# A minibinder against a GntR family regulator

The target was a GntR family transcriptional regulator from Chloroflexota, or possibly one domain of it. Its binding site combined a helical surface with neighbouring strands and loops.

Target sequence: MRGRSMEAEFDPNQPIYLQIMQRLCSQILRGDYAPGDKLPSLVDAGLQFNVNHNTIARVYMELARQRIVEAKRGEGTFVTEDRSVLEALHHSMRDSLMENIFTEMDRLGYSTEEMNASFQEYIRRKSQTANLPKENHS

Starting binder sequence: SIEEEVREAFKDDPAKAERVLYYLEKNGVDSLDGQMALYNFLLELGLDPDDAFELVMYIVENQ

Folding the sequences together gives this model.
């Protein structure tokens, strides 16, 4: 067994550049990179994700094609200031998550009524667990 | 301009600048694959990754 894990933590069944793009979009949407913030250089991001700079270049080019980022020659790559672009990104990622949940539960044979009930119970349990007092063991 | 930025990027080897300008006459760079191809071509000519990427994006935006 190797003593070093592949810290990238990537799913081998999906293209690595798509997974990096999804992580960066998530960081942008939760505010780790604010509108107008500078992203890491291709070289630095390559080191951080343990991938070749070609992979990062592909990610940044696709983000630029979607207007999520802007490259400025001699200055680096920056998150867009266009809030409508970021709002559309937020909605698109949320809709994609919901579609994935629906597709997987449908494959397991859940009806839409069962999906709804299951999700409500899961949310109720997560709310109770987050607020539950620590159990007394003595 | 694109010509000026390409010649500046390869100011120490003008023949490479001319190769890039000829490449741009013959190849589209609007698609992601085209942009990656140009990026890799610039790396082969000796630009570091960040300079190459920024030049590609400049070319795309000013075409």
């Amino acid at each position: 067994m190797r003593g070093r894990s592949m810290e990238a933590e990537f799913d081998p069944n999906q293209p690595i550049y798509l997974q990096i793009m999804q992580r960066l979009c998530s960081q942008i949407l939760r505010g780790d990179y604010a509108p107008g913030d500078k992203l890491p250089s291709l070289v630095d991001a390559g080191l951080q994700f343990n991938v070749n700079h070609n992979t990062i270049a592909r990610v940044y080019m696709e983000l630029a094609r979607q207007r999520i980022v802007e490259a400025k020659r001699g200055e680096g790559t920056f998150v867009t200031e266009d809030r409508s672009v970021l709002e559309a990104l937020h909605h698109s990622m949320r809709d994609s998550l919901m579609e994935n949940i629906f597709t997987e539960m449908d494959r397991l044979g859940y009806s839409t009524e069962e999906m709804n009930a299951s999700f409500q119970e899961y949310i109720r349990r997560k709310s109770q667990t987050a607020n539950l007092p620590k159990e007394n063991h003595s | 301009s694109i010509e000026e930025e390409v010649r500046e990027a390869f100011k120490d080897d003008p023949a490479k600048a001319e190769r890039v300008l000829y490449y741009l006459e013959k190849n589209g760079v609007d698609s992601l694959d085209g942009q990656m191809a140009l990026y890799n071509f610039l790396l082969e000519l000796g630009l570091d990754p960040d300079d190459a990427f920024e030049l590609v994006m400049y070319i795309v935006e000013n075409q």

On the target, Leu42, Ala57, Tyr60 and Met61 formed a largely nonpolar patch, bordered by His53, Asn54, Arg58 and Arg65, with Arg73 on a nearby loop. The 63-residue binder met this site mainly through its third and fourth helices.

All structures and effects on binding were computed, not measured. Each step made one change to the reference, the best design up to that point.

## Phenylalanine in place of Tyr58

The binder's Tyr58, in helix 4, rested against the target's Arg73. Checked in silico, phenylalanine here looked like a wash and was not kept. Its ring only grazed Arg73, while the binder's Met57 gained contact with the target's Met61. The hydroxyl apparently contributed little.

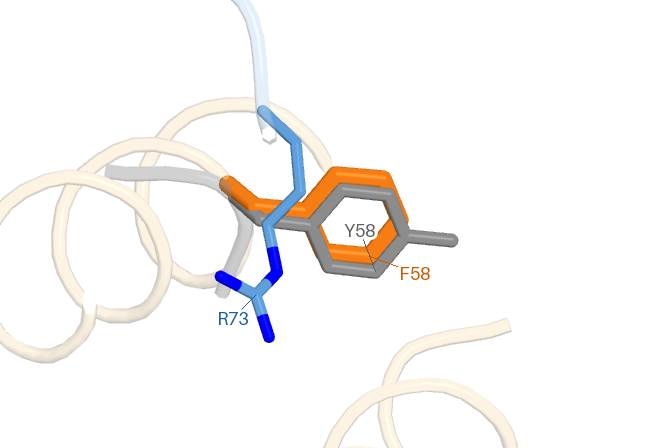
Phenylalanine in place of Tyr58 beside the target's Arg73, with the old side chain gray, the new one orange and target residues blue. These views use one predicted model apiece and draw its polar contacts as dashes; the text goes by what most predictions agree on, which may be fewer bonds.

## Valine in place of Leu43

The binder's Leu43, in helix 3, lightly brushed the target's His53 and Asn54. The valine variant's predicted interaction lost a great deal of strength against the reference, and leucine stayed. No reliable binding arrangement emerged. Leucine's faint contacts did not explain so large a loss; valine, which branches close to the backbone, may have disturbed the helix or its packing.

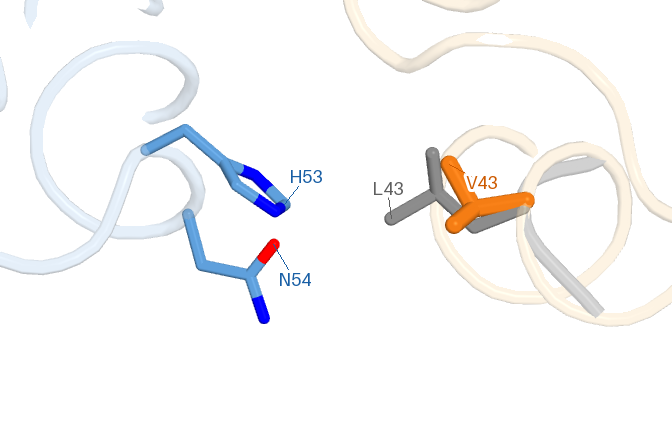
Valine in place of Leu43, with the variant overlaid on the reference pose near the target's His53 and Asn54.

## Histidine in place of Glu54

The binder's Glu54, in helix 4, lay against the target's Arg73 and hydrogen-bonded to the backbone of Gly74. Histidine made the predicted interaction neither stronger nor weaker and was set aside. It touched the target's Ala71, Arg73 and Gly76, with hydrogen bonds to Thr77 and the Gly76 backbone, while the binder's Glu5 settled against Arg73. One polar arrangement seemed to serve as well as the other.

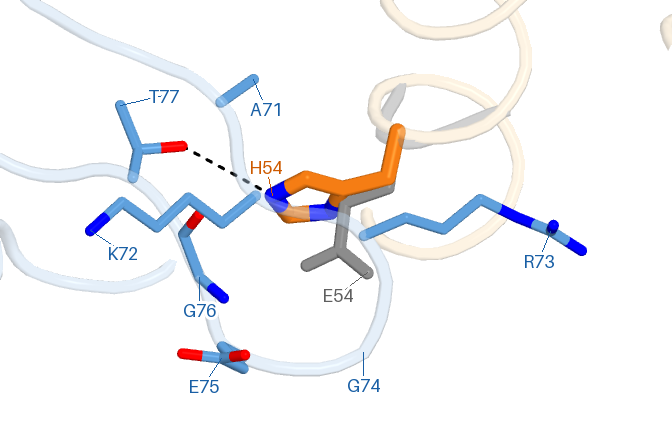
Histidine in place of Glu54, alongside the target's Ala71 through Thr77.

## Glycine in place of Asn40

The binder's Asn40, in helix 3, formed a hydrogen bond with the target's Asn54. Glycine looked about as good in the calculation, and the reference stood. It made no persistent contact with the target. The lost bond was probably worth little, as often happens when water can satisfy the same groups.

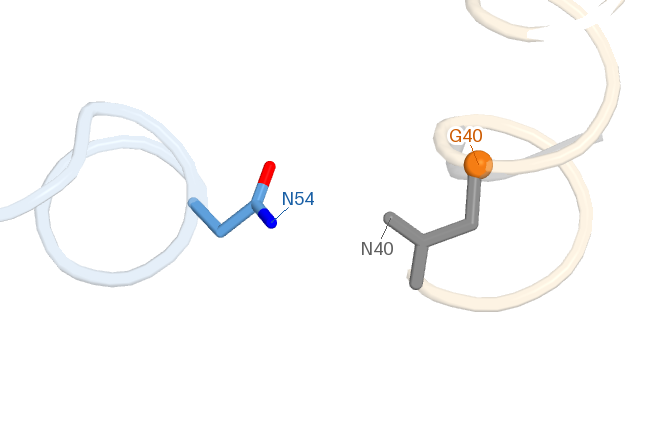
Glycine in place of Asn40, near the target's Asn54.

## Lysine in place of Glu61

The binder's Glu61, in helix 4, sat close to the like-charged Glu70 of the target. The lysine variant kept the predicted strength of the reference and was not adopted. Lysine formed a salt bridge with Glu70; elsewhere, the binder's Met57 reached the target's Met61 and the binder's Leu32 left Arg65. Water may have screened these peripheral charges enough that turning repulsion into attraction mattered little.

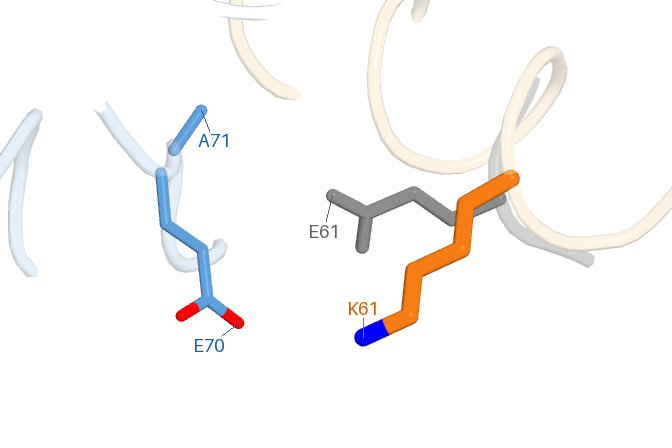
Lysine in place of Glu61, with the target's Glu70 and Ala71.

## Glutamate in place of Asp30

The binder's Asp30, in a loop, hydrogen-bonded through its backbone to the target's Arg65. Glutamate left the modelled interaction about where it was, so aspartate remained. The bond survived, although the binder's Leu32 lost contact with Arg65. A bond made by the backbone would plausibly be indifferent to a slightly longer side chain.

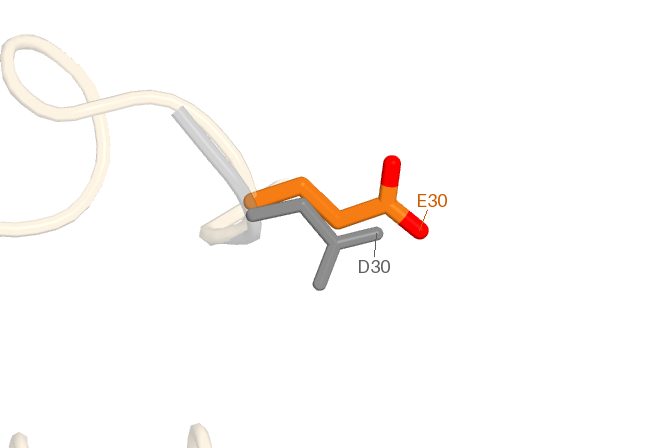
Glutamate in place of Asp30, with no target residue near enough to be drawn.

## Tryptophan in place of Tyr58

The binder's Tyr58 still leaned on the target's Arg73. In silico, tryptophan offered no clear gain or loss and was not carried forward. Its larger ring also lay against Arg73, and the binder's Glu5 and Met57 added contacts with the target's Arg73 and Met61, respectively. Aromatic rings can pair well with arginine, but ring size seemed unimportant here.

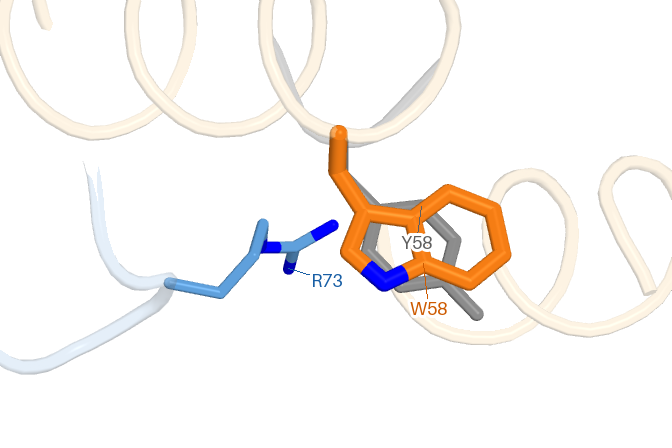
Tryptophan in place of Tyr58, next to the target's Arg73.

## Phenylalanine in place of Tyr39

The binder's Tyr39, in helix 3, nestled among the target's Leu42, His53, Asn54, Ala57 and Met61, and hydrogen-bonded to His53. The phenylalanine variant's predicted interaction gained strength, and it became the reference. The ring kept all those neighbours and gave up only the hydrogen bond. A hydroxyl must shed water to enter a largely nonpolar pocket, and the bond to His53 may not have repaid that cost.

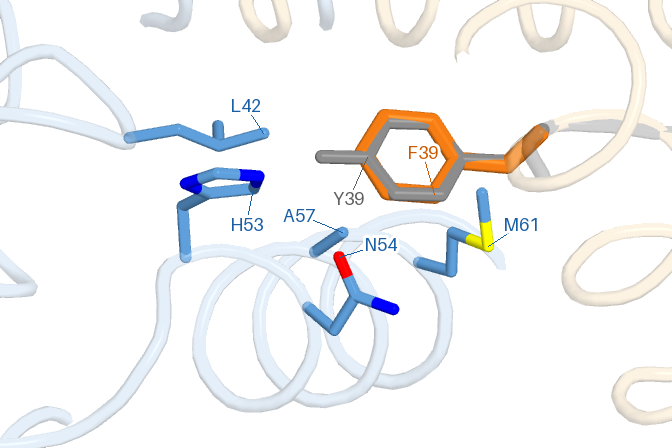
Phenylalanine in place of Tyr39, among the target's Leu42, His53, Asn54, Ala57 and Met61.

## Serine in place of Gln35

The binder's Gln35, in helix 3, touched the target's Met61. Serine made no clear difference to predicted binding, and glutamine was retained. The shorter residue still reached Met61, suggesting that glutamine's length and amide were dispensable.

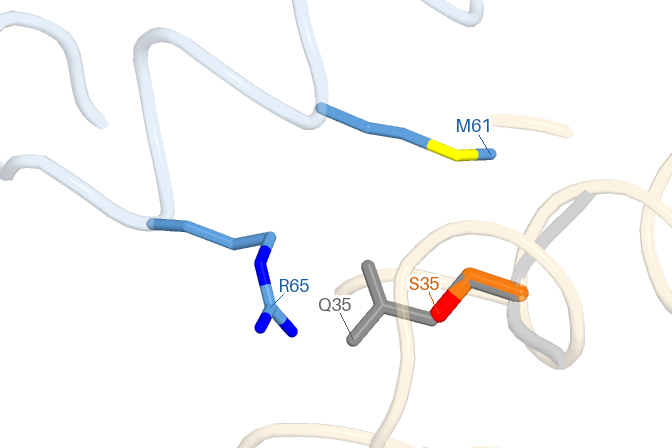
Serine in place of Gln35, near the target's Met61 and Arg65.

## Isoleucine in place of Leu32

The binder's Leu32, in helix 3, lay against the target's Arg58, Met61 and Arg65. Checked in silico, isoleucine looked like an upgrade, and it joined Phe39 in the new reference. It met the same residues, while the binder's Asp30 lost its backbone bond to Arg65. The contacts did not explain the gain. Branching nearer the backbone may have seated the side chain better beside Met61.

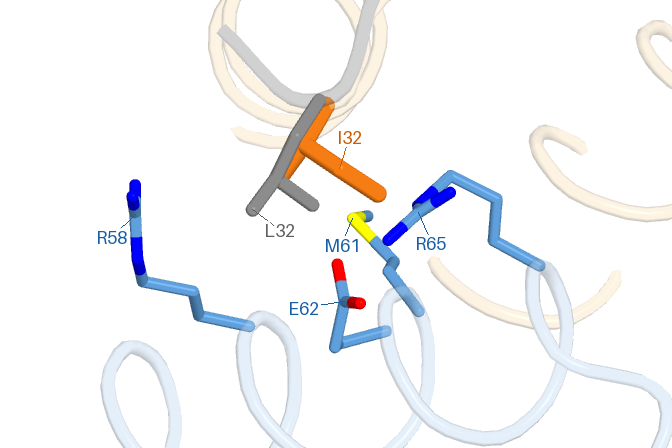
Isoleucine in place of Leu32, with the target's Arg58, Met61, Glu62 and Arg65.

## Phenylalanine in place of Tyr58, with Ile32 and Phe39

In the updated reference, the binder's Tyr58 kept its contact with the target's Arg73. The phenylalanine variant roughly matched the reference in predicted strength and was not kept. As before, its ring only skimmed Arg73, which suggested that close contact there was optional.

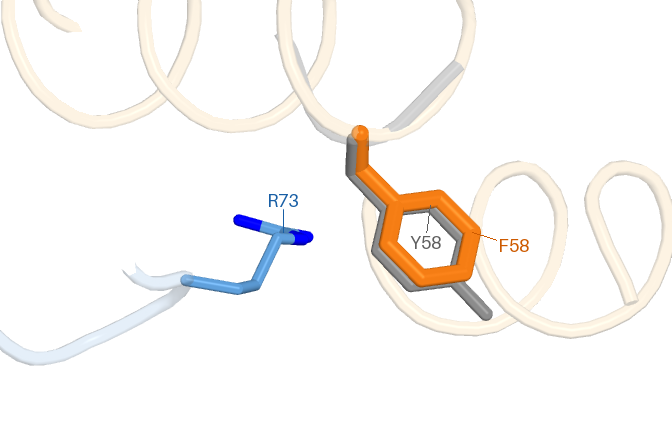
Phenylalanine in place of Tyr58, shown with the target's Arg73.

## Glutamate in place of Leu43

The binder's Leu43 remained in glancing contact with the target's His53 and Asn54. Relative to the reference, glutamate neither strengthened nor weakened the predicted interaction, so leucine stayed. Glutamate formed a hydrogen bond with His53. The position evidently did not require a nonpolar residue. Leucine and glutamate both favor helices and, unlike valine, are unbranched at the first side-chain carbon, which might account for the pattern, although valine was tried in an earlier reference.

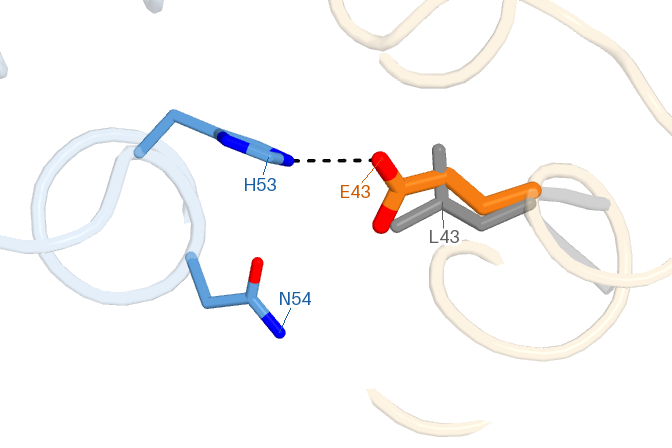
Glutamate in place of Leu43, beside the target's His53 and Asn54.

## Phenylalanine in place of Asp50

The binder's Asp50, in helix 4, fitted against the target's Ser41 and Leu42 and hydrogen-bonded to the Leu42 backbone. Phenylalanine looked like a severe downgrade in silico and was dropped. It lost those contacts and touched Gly74 instead. Aspartate's small carboxylate suits a backbone NH near the start of a helix; a bulky ring could not accept that bond and probably did not fit the space.

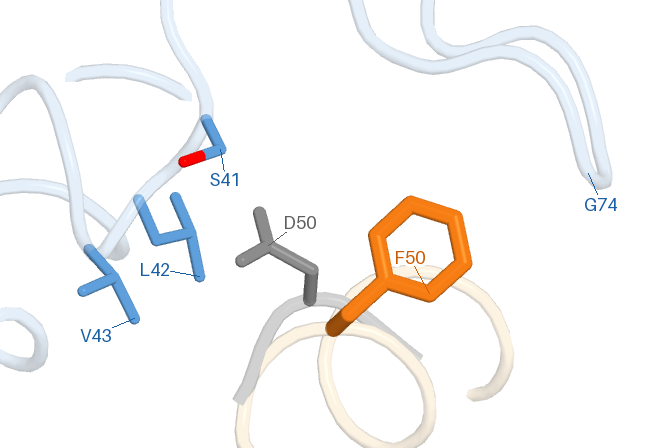
Phenylalanine in place of Asp50, with the target's Ser41, Leu42, Val43 and Gly74.

## Valine in place of Ile32

The binder's Ile32 spanned the target's Arg58, Met61 and Arg65. The valine variant held about the same predicted strength, and isoleucine was retained. Valine touched only Met61, so the arginine contacts appeared expendable. Because valine shares isoleucine's early branch, the result was consistent with shape mattering more than reach.

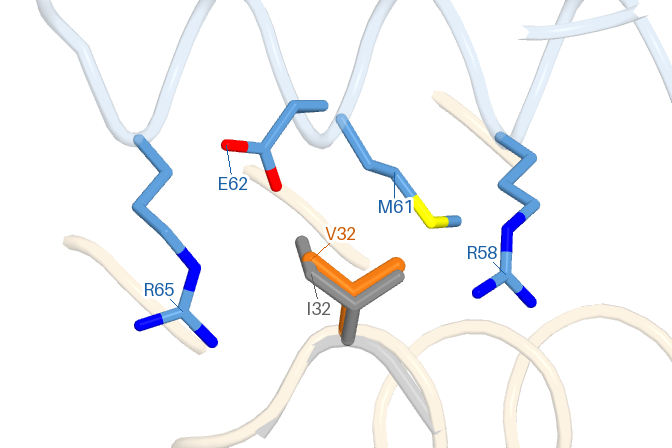
Valine in place of Ile32, near the target's Arg58, Met61, Glu62 and Arg65.

## Glutamine in place of Ala9

The binder's Ala9, in helix 1, only just reached the target's Arg73. Glutamine left the computed interaction essentially unchanged and was not adopted. It hydrogen-bonded to Arg73, but fixing two long, flexible side chains may have cost as much as the bond returned.

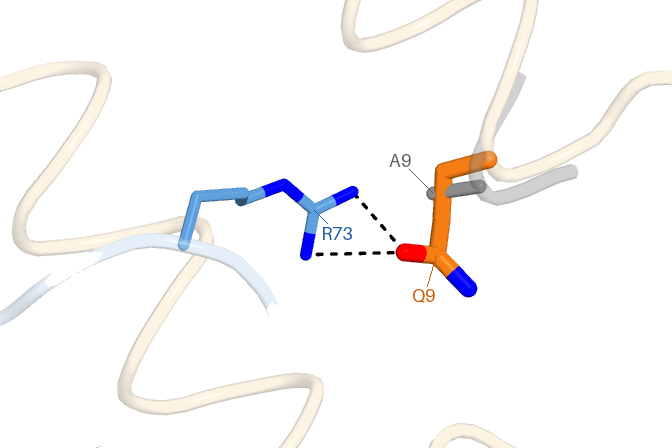
Glutamine in place of Ala9, beside the target's Arg73.

## Leucine in place of Phe53

The binder's Phe53, in helix 4, sat against the target's Leu42, Ala57, Tyr60 and Met61. Modelled binding looked weaker with leucine, and phenylalanine stayed. Leucine no longer reached Ala57, and the binder's Gln35 and Pro49 lost touch with the target's Met61 and Val43, respectively. The smaller side chain probably underfilled the patch and loosened the surrounding fit.

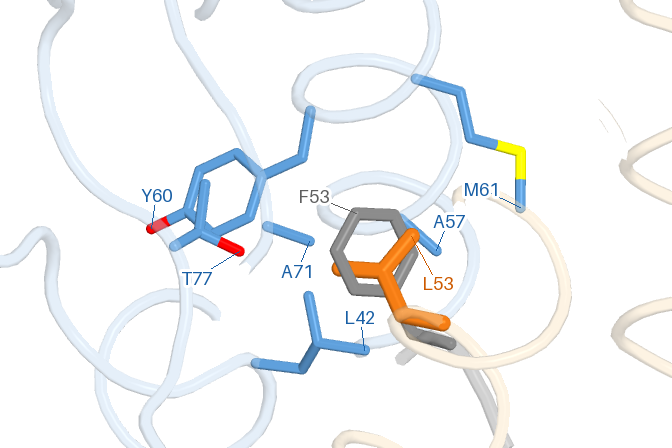
Leucine in place of Phe53, among the target's Leu42, Ala57, Tyr60, Met61, Ala71 and Thr77.

## The resulting design

The best design carried phenylalanine in place of Tyr39 and isoleucine in place of Leu32. It was predicted to bind better than the starting design, with a confidently modelled interface.

Final binder sequence: SIEEEVREAFKDDPAKAERVLYYLEKNGVDSIDGQMALFNFLLELGLDPDDAFELVMYIVENQ

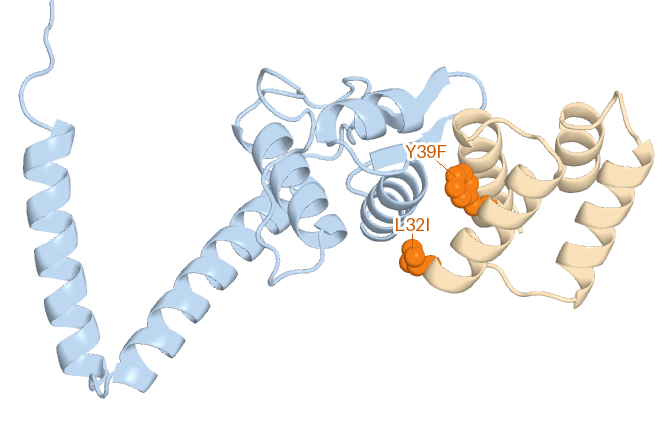
The whole final complex, with the target pale blue, the binder pale orange and the side chains that differ from the start as orange spheres.

## What this target asked of a binder

The predictions favored nonpolar side chains over the target's Leu42, Ala57 and Met61. That meant phenylalanine rather than tyrosine at binder position 39, and phenylalanine rather than leucine at 53. At 32 they favored isoleucine over leucine, with valine about equal to isoleucine. The polar contact that seemed most worth preserving joined the binder's Asp50 to the target's Leu42 backbone, although only one replacement was tried. The binder's Asp33, Met36 and Pro49 also lay in the interface, but their importance went untested.

The substitutions tried at binder positions 9, 30, 35, 40, 54, 58 and 61 made little predicted difference, even when they added a hydrogen bond or salt bridge. The predictions argued against a hydroxyl on the ring at 39, a smaller side chain at 53 and, most strongly, a bulky ring at 50 or valine at 43, where leucine and glutamate were both accepted.